# A nanobody against the helical face of an ABM domain

The starting design was a nanobody (VHH) of 117 residues, set against a largely helical surface of an ABM domain-containing protein from Pseudomonas furukawaii. Every complex here was a computer model, and every binding outcome a prediction drawn from such models.

Target sequence: MARFRVRAEYLEELLLLLAELAERSRQEPGCLEYGYYQSVDDPLAFSSFESWRTPADEVAHWQATHVRQALVRVAPMLHAAPEIVRAARIA

Starting nanobody: QVQLQESGGGLVQPGGSLRLSCAASGSLSSSTAYGWYRQAPGKQRELVAAITSGGRTNYADSVKGRFTISRDNAKNTVYLQMNSLKPEDTAVYYCTAFDLDDLESYWGQGTQVTVSS

The predicted pose of the binder on its target:
Amino acid sequence: MARFRVRAEYLEELLLLLAELAERSRQEPGCLEYGYYQSVDDPLAFSSFESWRTPADEVAHWQATHVRQALVRVAPMLHAAPEIVRAARIA
Amino acid sequence: QVQLQESGGGLVQPGGSLRLSCAASGSLSSSTAYGWYRQAPGKQRELVAAITSGGRTNYADSVKGRFTISRDNAKNTVYLQMNSLKPEDTAVYYCTAFDLDDLESYWGQGTQVTVSS
């Protein structure tokens, strides 16, 4: 799960980027779920939800060229680096 | 060089319908999302509808159930069917594309939609 906040001037461009990035990421081996969510309280705040079959599949995702290139493009659009939380399902 | 050209805007009465088209020329990859944005006088530009390369759609709450985005990949064209139009839908509508392979955004010049009784 990632949490991040976009600079207002990049909101429009980011929305399409995230939509297509999620589309490509769902096609990756081991991707069970992948989505981006906009906060209902702050339209500039976003979260991702991702679920991977194995930890190795998640590592491969972060190493994928399309992910690394997208992160480089997105970095100047954000107020700060995304907050990353990795968790296992317990319920 | 990618160019987006909108068409189909115009003047229409409340309750009417319009179909906007956006033709893309040049080389867009198969990993391209399209969107329609609008900007009314004195307001911020807002996303109206988006469609991914896989066909997933997203709509602004204000247009859900009234507007439909679709795409024809063979023609590199995206459409916005606008039904049950209201005066608050009056705006300049912009076609946009994001190509994940080149990491670039592309914008059309916009088309005016005016809904007036």

Residues are numbered sequentially along each chain, not by an antibody scheme. The nanobody lay along a target helix that displayed leucines among charged side chains. Its Ala33, Thr96 and Phe98 covered the target's Leu16, with Phe98 also reaching Leu17. In CDR2, Thr52 and Ser53 hydrogen-bonded to the target's Glu23 and Glu20, respectively.

In CDR3, Asp101 formed a salt bridge with the target's Arg24, and Leu103 rested against Gln69 and Arg73 on another helical stretch. The framework residues Tyr37, Arg45 and Trp107 gathered around the target's Glu12.

Each mutant was compared with the parent sequence, meaning the best design up to that point. Mutations always refer to the binder.

## CDR2 and the middle of the helix

The first mutant combined Thr32 to Asn, Thr52 to His and Asp101 to Trp, and I'd call it a heavy loser for predicted binding. In the parent, Thr32 had only grazed the target's Glu20, but Thr52 had hydrogen-bonded to Glu23 and Asp101 had paired with Arg24. The mutant could not be placed reliably on the target. Larger rings may have fitted poorly at those polar sites, though no single mutation could be blamed.

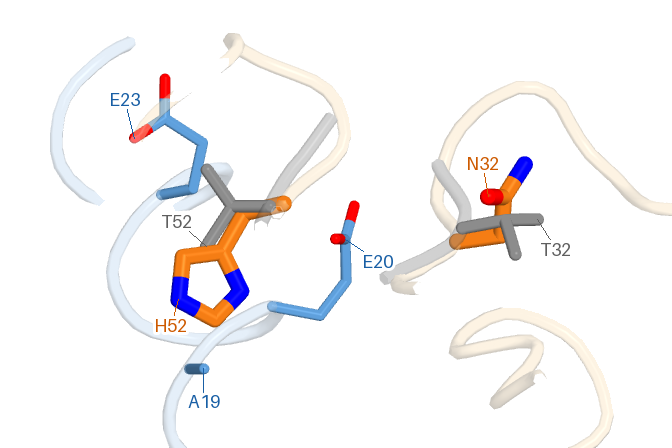
Thr52 to His and Thr32 to Asn near Ala19, Glu20 and Glu23, with old side chains gray, new ones orange and target residues blue. Dashes in these pictures mark polar contacts in a single prediction; the discussion ignores those that don't recur across predictions.

With Ala50 to Tyr, the binder was expected to bind more tightly. Alanine had hardly reached the target's Leu16, whereas tyrosine lay against both Leu16 and Ala19. The ring probably filled space over this nonpolar patch, outweighing the loss of contact between the binder's Leu47 and the target's Leu15. This mutant became the parent sequence.

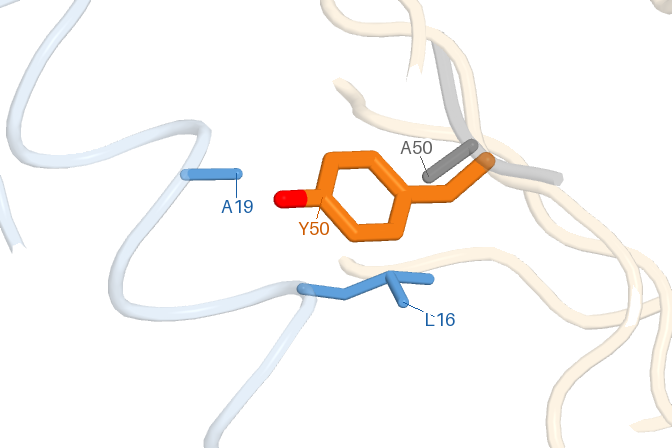
Ala50 to Tyr beside the target's Leu16 and Ala19.

If Thr52 to Ile was engineered into this parent, the target was predicted to find it a looser partner. Isoleucine kept threonine's contacts with the target's Ala19 and Glu23 but could not hydrogen-bond to the glutamate. Both side chains branch at the beta carbon, so the missing hydroxyl was the likeliest cause. Thr52 stayed.

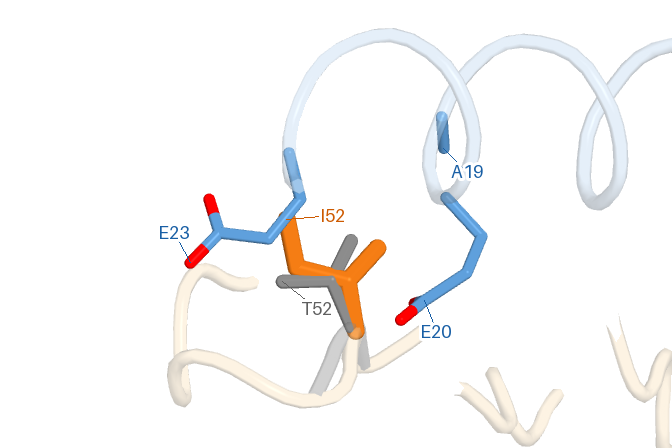
Thr52 to Ile among the target's Ala19, Glu20 and Glu23.

When Tyr50 to Phe was introduced, predicted binding weakened sharply. Tyrosine had covered the target's Leu16 and Ala19, yet the phenylalanine mutant yielded no trustworthy complex. The contacts did not explain this: the deleted hydroxyl had shown no hydrogen bond to the target, and even alanine had allowed a complex to form. Tyr50 was retained.

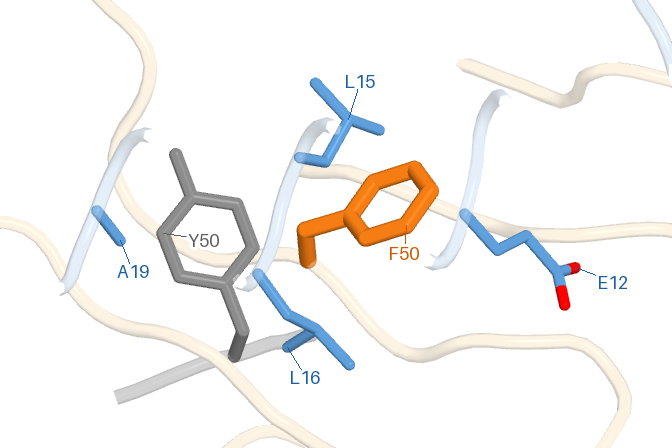
Tyr50 to Phe with the target's Glu12, Leu15, Leu16 and Ala19.

## The polar flanks of the site

The Ser105 to Pro substitution greatly reduced predicted affinity. Serine had hydrogen-bonded to the target's Glu13, while proline merely brushed Glu13 and Arg73. The salt bridges from the binder's Arg45 to Glu12 and from Asp101 to Arg24 also disappeared. Proline lacks a hydroxyl and restricts the backbone, so it may have disturbed the seating of CDR3 as a whole. It was not adopted.

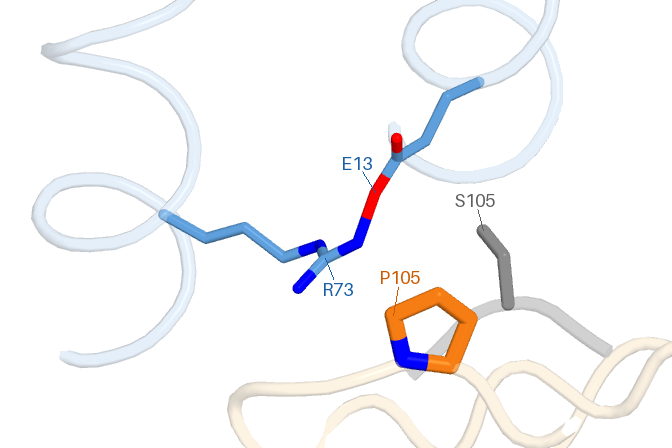
Ser105 to Pro near the target's Glu13 and Arg73.

I'd call Asn58 to Arg a winner for predicted binding. Asparagine had made no lasting contact, but arginine hydrogen-bonded to Gln38 on a strand of the target. Its length apparently let the binder reach a polar partner beyond the helix. Arg58 joined Tyr50 in the parent sequence.

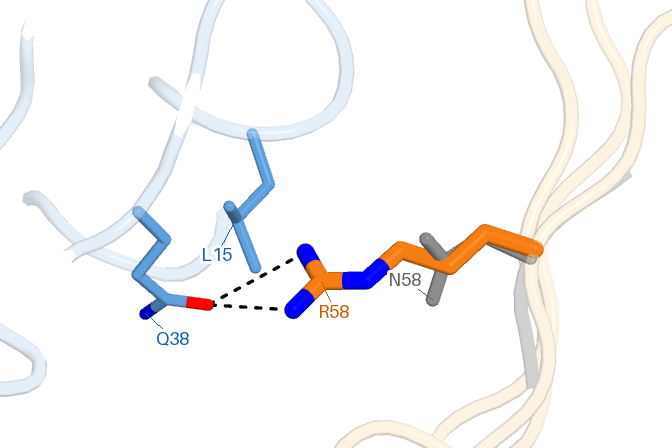
Asn58 to Arg with the target's Leu15 and Gln38.

With Gly54 to Leu, Arg56 to Gly and Ser105 to Thr together, the binder was expected to bind far less tightly. Leu54 lay against the target's Glu23 and Gln27 and made a backbone hydrogen bond to Glu23, while Thr105 preserved serine's bond to Glu13. Gly56, however, gave up the salt bridge to Glu23 and the contact with Arg26 that arginine had made in this parent. That loss was a plausible cause, but it was never tested alone. The parent was unchanged.

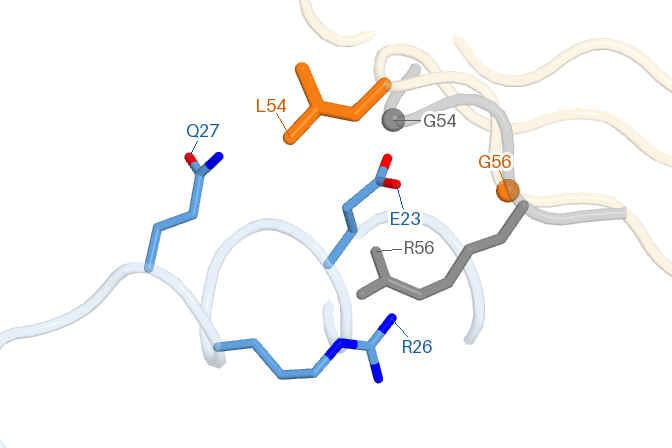
Arg56 to Gly and Gly54 to Leu beside the target's Glu23, Arg26 and Gln27.

## Around the rim

If Ser30 to Asp was built into the binder, the target was predicted to find it an essentially unchanged partner. Either residue only skimmed the target's Glu20, so the added negative charge probably lay too far out to matter. The parent kept its serine.

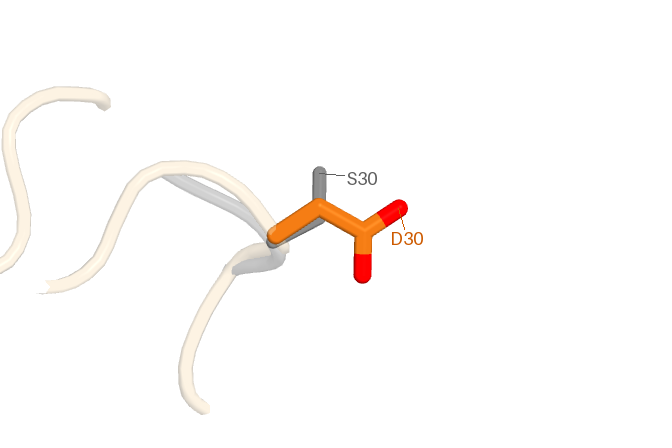
Ser30 to Asp, with no target residue near enough to be drawn.

When Leu103 to Ser was introduced, modelled binding fell steeply. Serine still touched the target's Arg73 and kept the backbone hydrogen bond to it, but no longer reached Gln69. The binder's Arg45 also lost its salt bridge to Glu12. Long polar side chains offer methylene groups for a leucine to lean on, and serine was probably too small to span these. Leu103 remained.

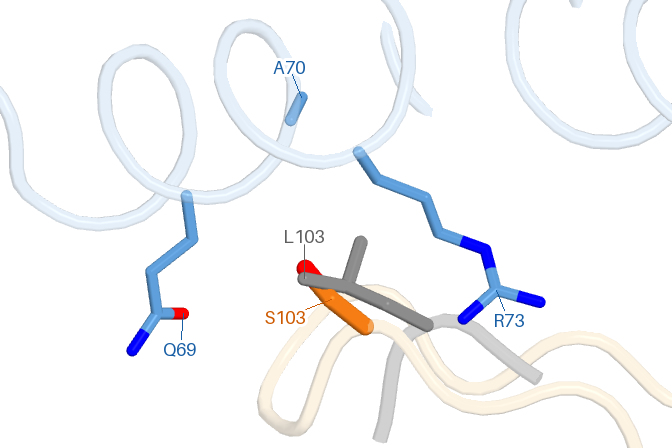
Leu103 to Ser facing the target's Gln69, Ala70 and Arg73.

The Arg58 to Thr substitution strongly reduced computed affinity. Threonine lost the hydrogen bond to the target's Gln38 and found no replacement. Like the original asparagine, it seemed too short for the gap, although that alone may not account for so large a drop. Arg58 was kept.

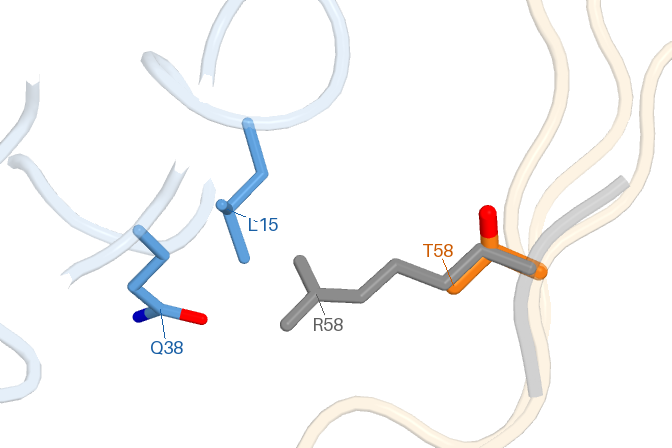
Arg58 to Thr with the target's Leu15 and Gln38.

## The floor beneath Leu16

I'd call Gly35 to Leu a clear loser for predicted binding, by a wide margin. Glycine had sat just within reach of the target's Leu16, and with leucine there no dependable binding arrangement emerged. The absence of a side chain may have been what left room for the helix or for neighboring binder residues. Gly35 stayed.

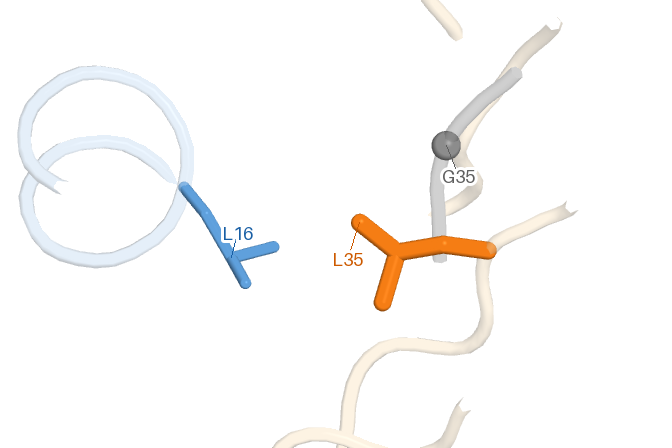
Gly35 to Leu next to the target's Leu16.

With Tyr34 to Val, the binder was expected to bind about as tightly as before. Both residues made only glancing contact with the target's Leu16, suggesting that this side chain contributed little to the binding surface. The parent kept Tyr34.

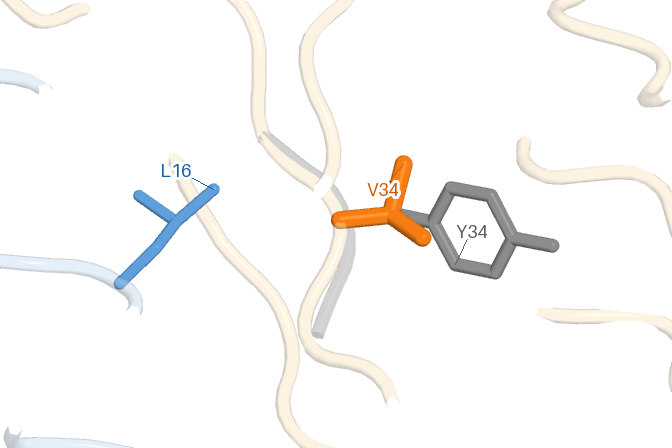
Tyr34 to Val near the target's Leu16.

## The CDR3 and CDR2 loops

If Leu103 to Pro was engineered in, the target was predicted to find the binder a much looser partner. Proline scarcely met the target's Gln69 and Arg73, and the backbone hydrogen bond to Arg73 vanished. Farther away, the binder's Ser31 lost its bond to Arg24 and Arg45 its bridge to Glu12. Together with the serine mutant, this suggested that leucine's reach helped hold the whole binder in position, and it was retained.

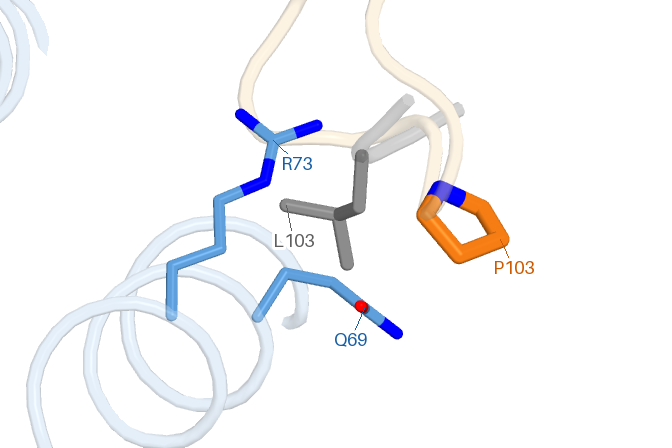
Leu103 to Pro by the target's Gln69 and Arg73, with the old binder overlaid on the new pose.

When Gly54 to Ala was introduced, predicted binding stayed about the same. The new methyl group rested on the target's Glu23, which glycine had only approached. A small nonpolar contact with a charged residue apparently earned little, and the mutation was not carried forward.

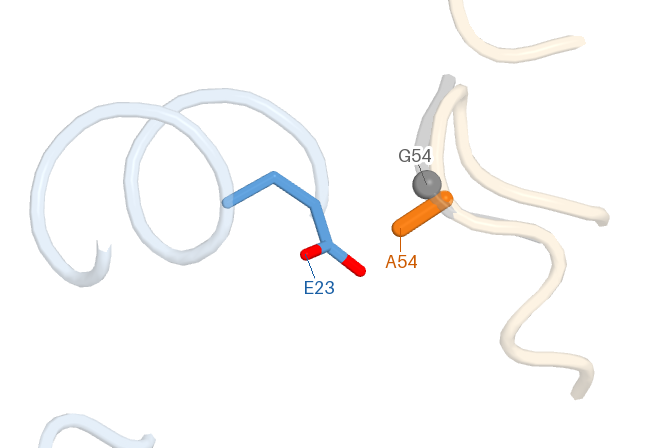
Gly54 to Ala beside the target's Glu23.

## CDR3 between Glu13 and Arg24

The combined substitution of Tyr50 to Ala, Phe98 to Tyr and Asp101 to Ser reduced predicted affinity. Tyr98 kept phenylalanine's contacts with the target's Glu13, Leu16 and Leu17 and added a hydrogen bond to Glu13. However, Ala50 gave up the cover over Leu16 and Ala19, and Ser101 lost the bridge to Arg24. Reversing the earlier gain at position 50 probably contributed, though the effects could not be separated. The parent stood.

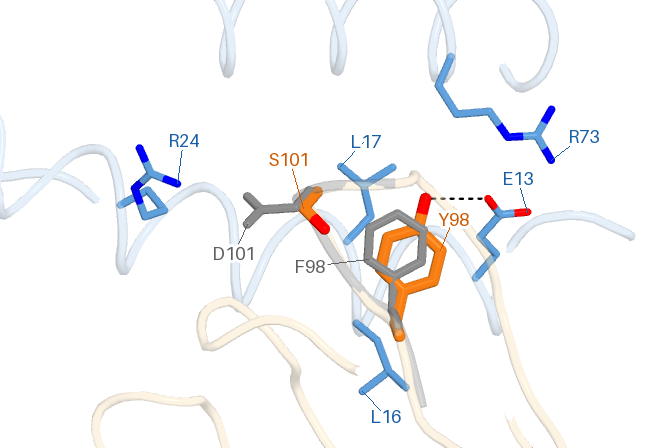
Phe98 to Tyr and Asp101 to Ser with the target's Glu13, Leu16, Leu17 and Arg24.

The next mutant combined Ser30 to Asp, Phe98 to Tyr and Asp102 to Lys, and I'd call it a winner in predicted binding. Tyr98 again hydrogen-bonded to the target's Glu13, while neither Asp30 nor Lys102 held a persistent contact. The binder's Leu100 gained contact with Leu17, and Leu103 lost its backbone bond to Arg73.

The tyrosine offered the most direct explanation, since Asp30 alone had been neutral. Still, the charge reversal at 102 could have acted at a distance on this glutamate-rich helix, so the credit stayed shared. All three mutations entered the parent sequence.

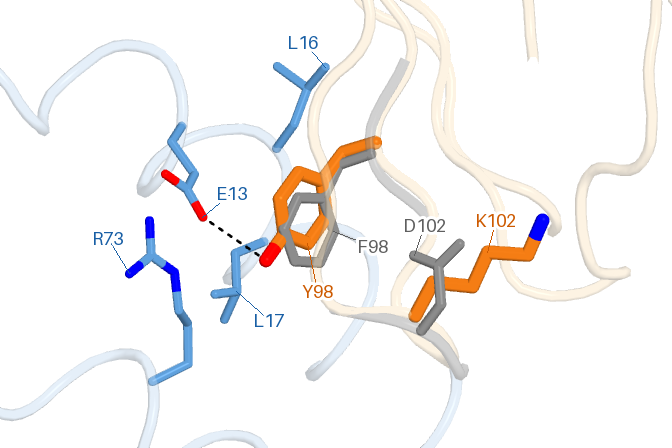
Phe98 to Tyr and Asp102 to Lys with the target's Glu13, Leu16, Leu17 and Arg73.

With Tyr98 to Trp, the binder was expected to bind less tightly. Tryptophan still covered the target's Glu13, Leu16 and Leu17 and even reached Arg73, but the hydrogen bond to Glu13 was gone, as was the contact from the binder's Leu100 to Leu17. Extra ring area apparently did not repay those losses. Tyr98 remained.

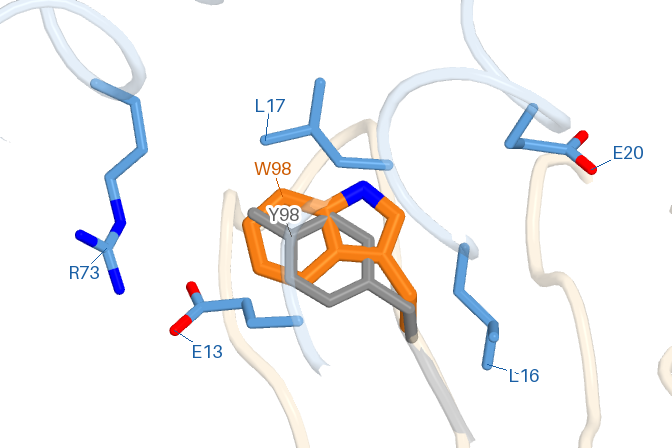
Tyr98 to Trp among the target's Glu13, Leu16, Leu17, Glu20 and Arg73.

If Asp101 to Glu was built into this parent, the target was predicted to find it much the same partner. Glutamate failed to maintain the salt bridge with the target's Arg24, and the binder's Ser31 lost its bond to that arginine too. These interactions may have been worth little, as is common where charged groups are exposed to water. Asp101 was left in place.

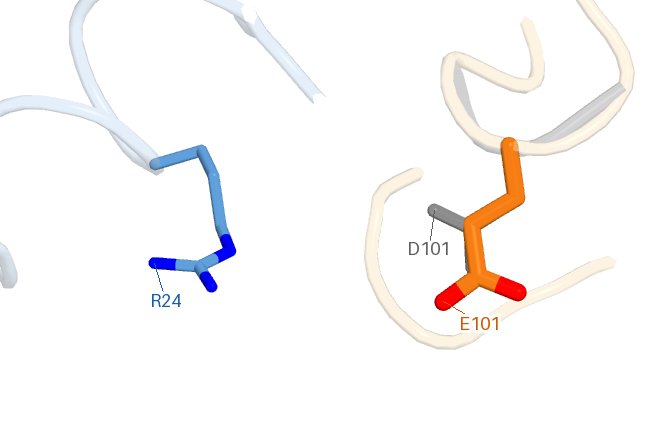
Asp101 to Glu near the target's Arg24.

## The neighborhood of Glu20

When Thr32 to Leu, Ser53 to Thr and Ser105 to Pro were introduced together, predicted binding weakened. Leu32 stayed at the margin of the target's Glu20, and Thr53 reproduced serine's hydrogen bonds to it. Pro105 pressed against Glu13, which serine hardly touched in this parent. The contacts offered no clear reason for the decline. Proline's earlier cost at 105 made it a suspect, but it was not isolated here, and none of these mutations was kept.

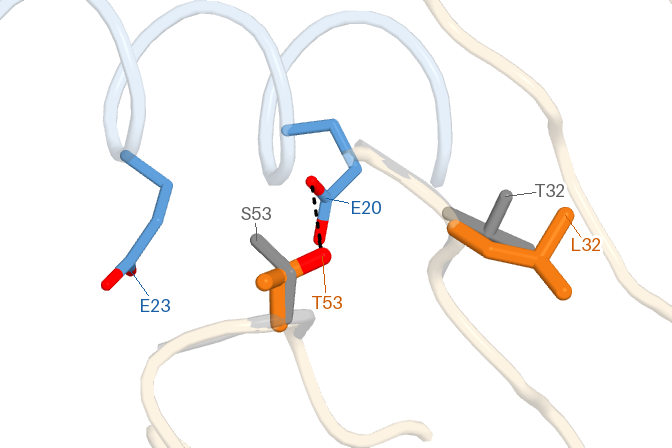
Ser53 to Thr and Thr32 to Leu near the target's Glu20 and Glu23.

## What the target asked of a binder

The best design overall carried Ser30 to Asp, Ala50 to Tyr, Asn58 to Arg, Phe98 to Tyr and Asp102 to Lys. It was predicted to bind far better than the starting nanobody, and its interface was modelled with confidence.

Final nanobody: QVQLQESGGGLVQPGGSLRLSCAASGSLSDSTAYGWYRQAPGKQRELVAYITSGGRTRYADSVKGRFTISRDNAKNTVYLQMNSLKPEDTAVYYCTAYDLDKLESYWGQGTQVTVSS

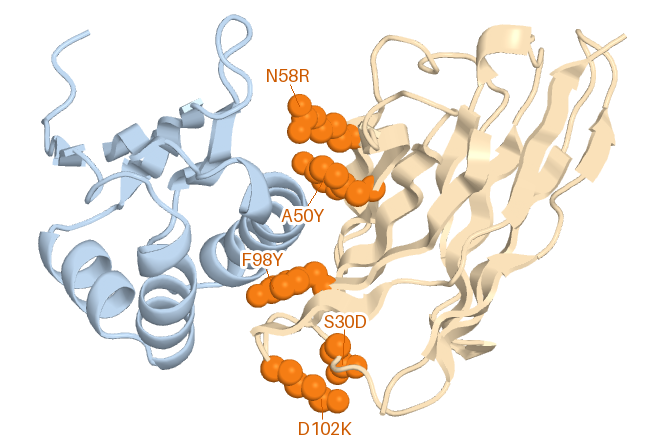
The final complex, with the target pale blue, the binder pale orange and side chains that differ from the start shown as orange spheres.

The predictions favored aromatic cover over the target's Leu16, Leu17 and Ala19, supplied by the binder's Tyr50 and Tyr98. The choice of ring mattered: tyrosine was preferred to phenylalanine at 50 and to tryptophan at 98. Around this core, they favored polar side chains with the reach to meet their partners, notably Thr52 for the target's Glu23 and Arg58 for Gln38. Leucine at 103 suited the surface of Gln69 and Arg73.

Ser53 against Glu20, Arg56 against Glu23 and the framework around Glu12 completed the modelled interface, though none was tested alone. Positions 30, 34, 54 and 101 tolerated the single mutations tried. The predictions argued against bulk at 35, a purely nonpolar side chain at 52, short side chains at 58 or 103, and proline at 103 or 105.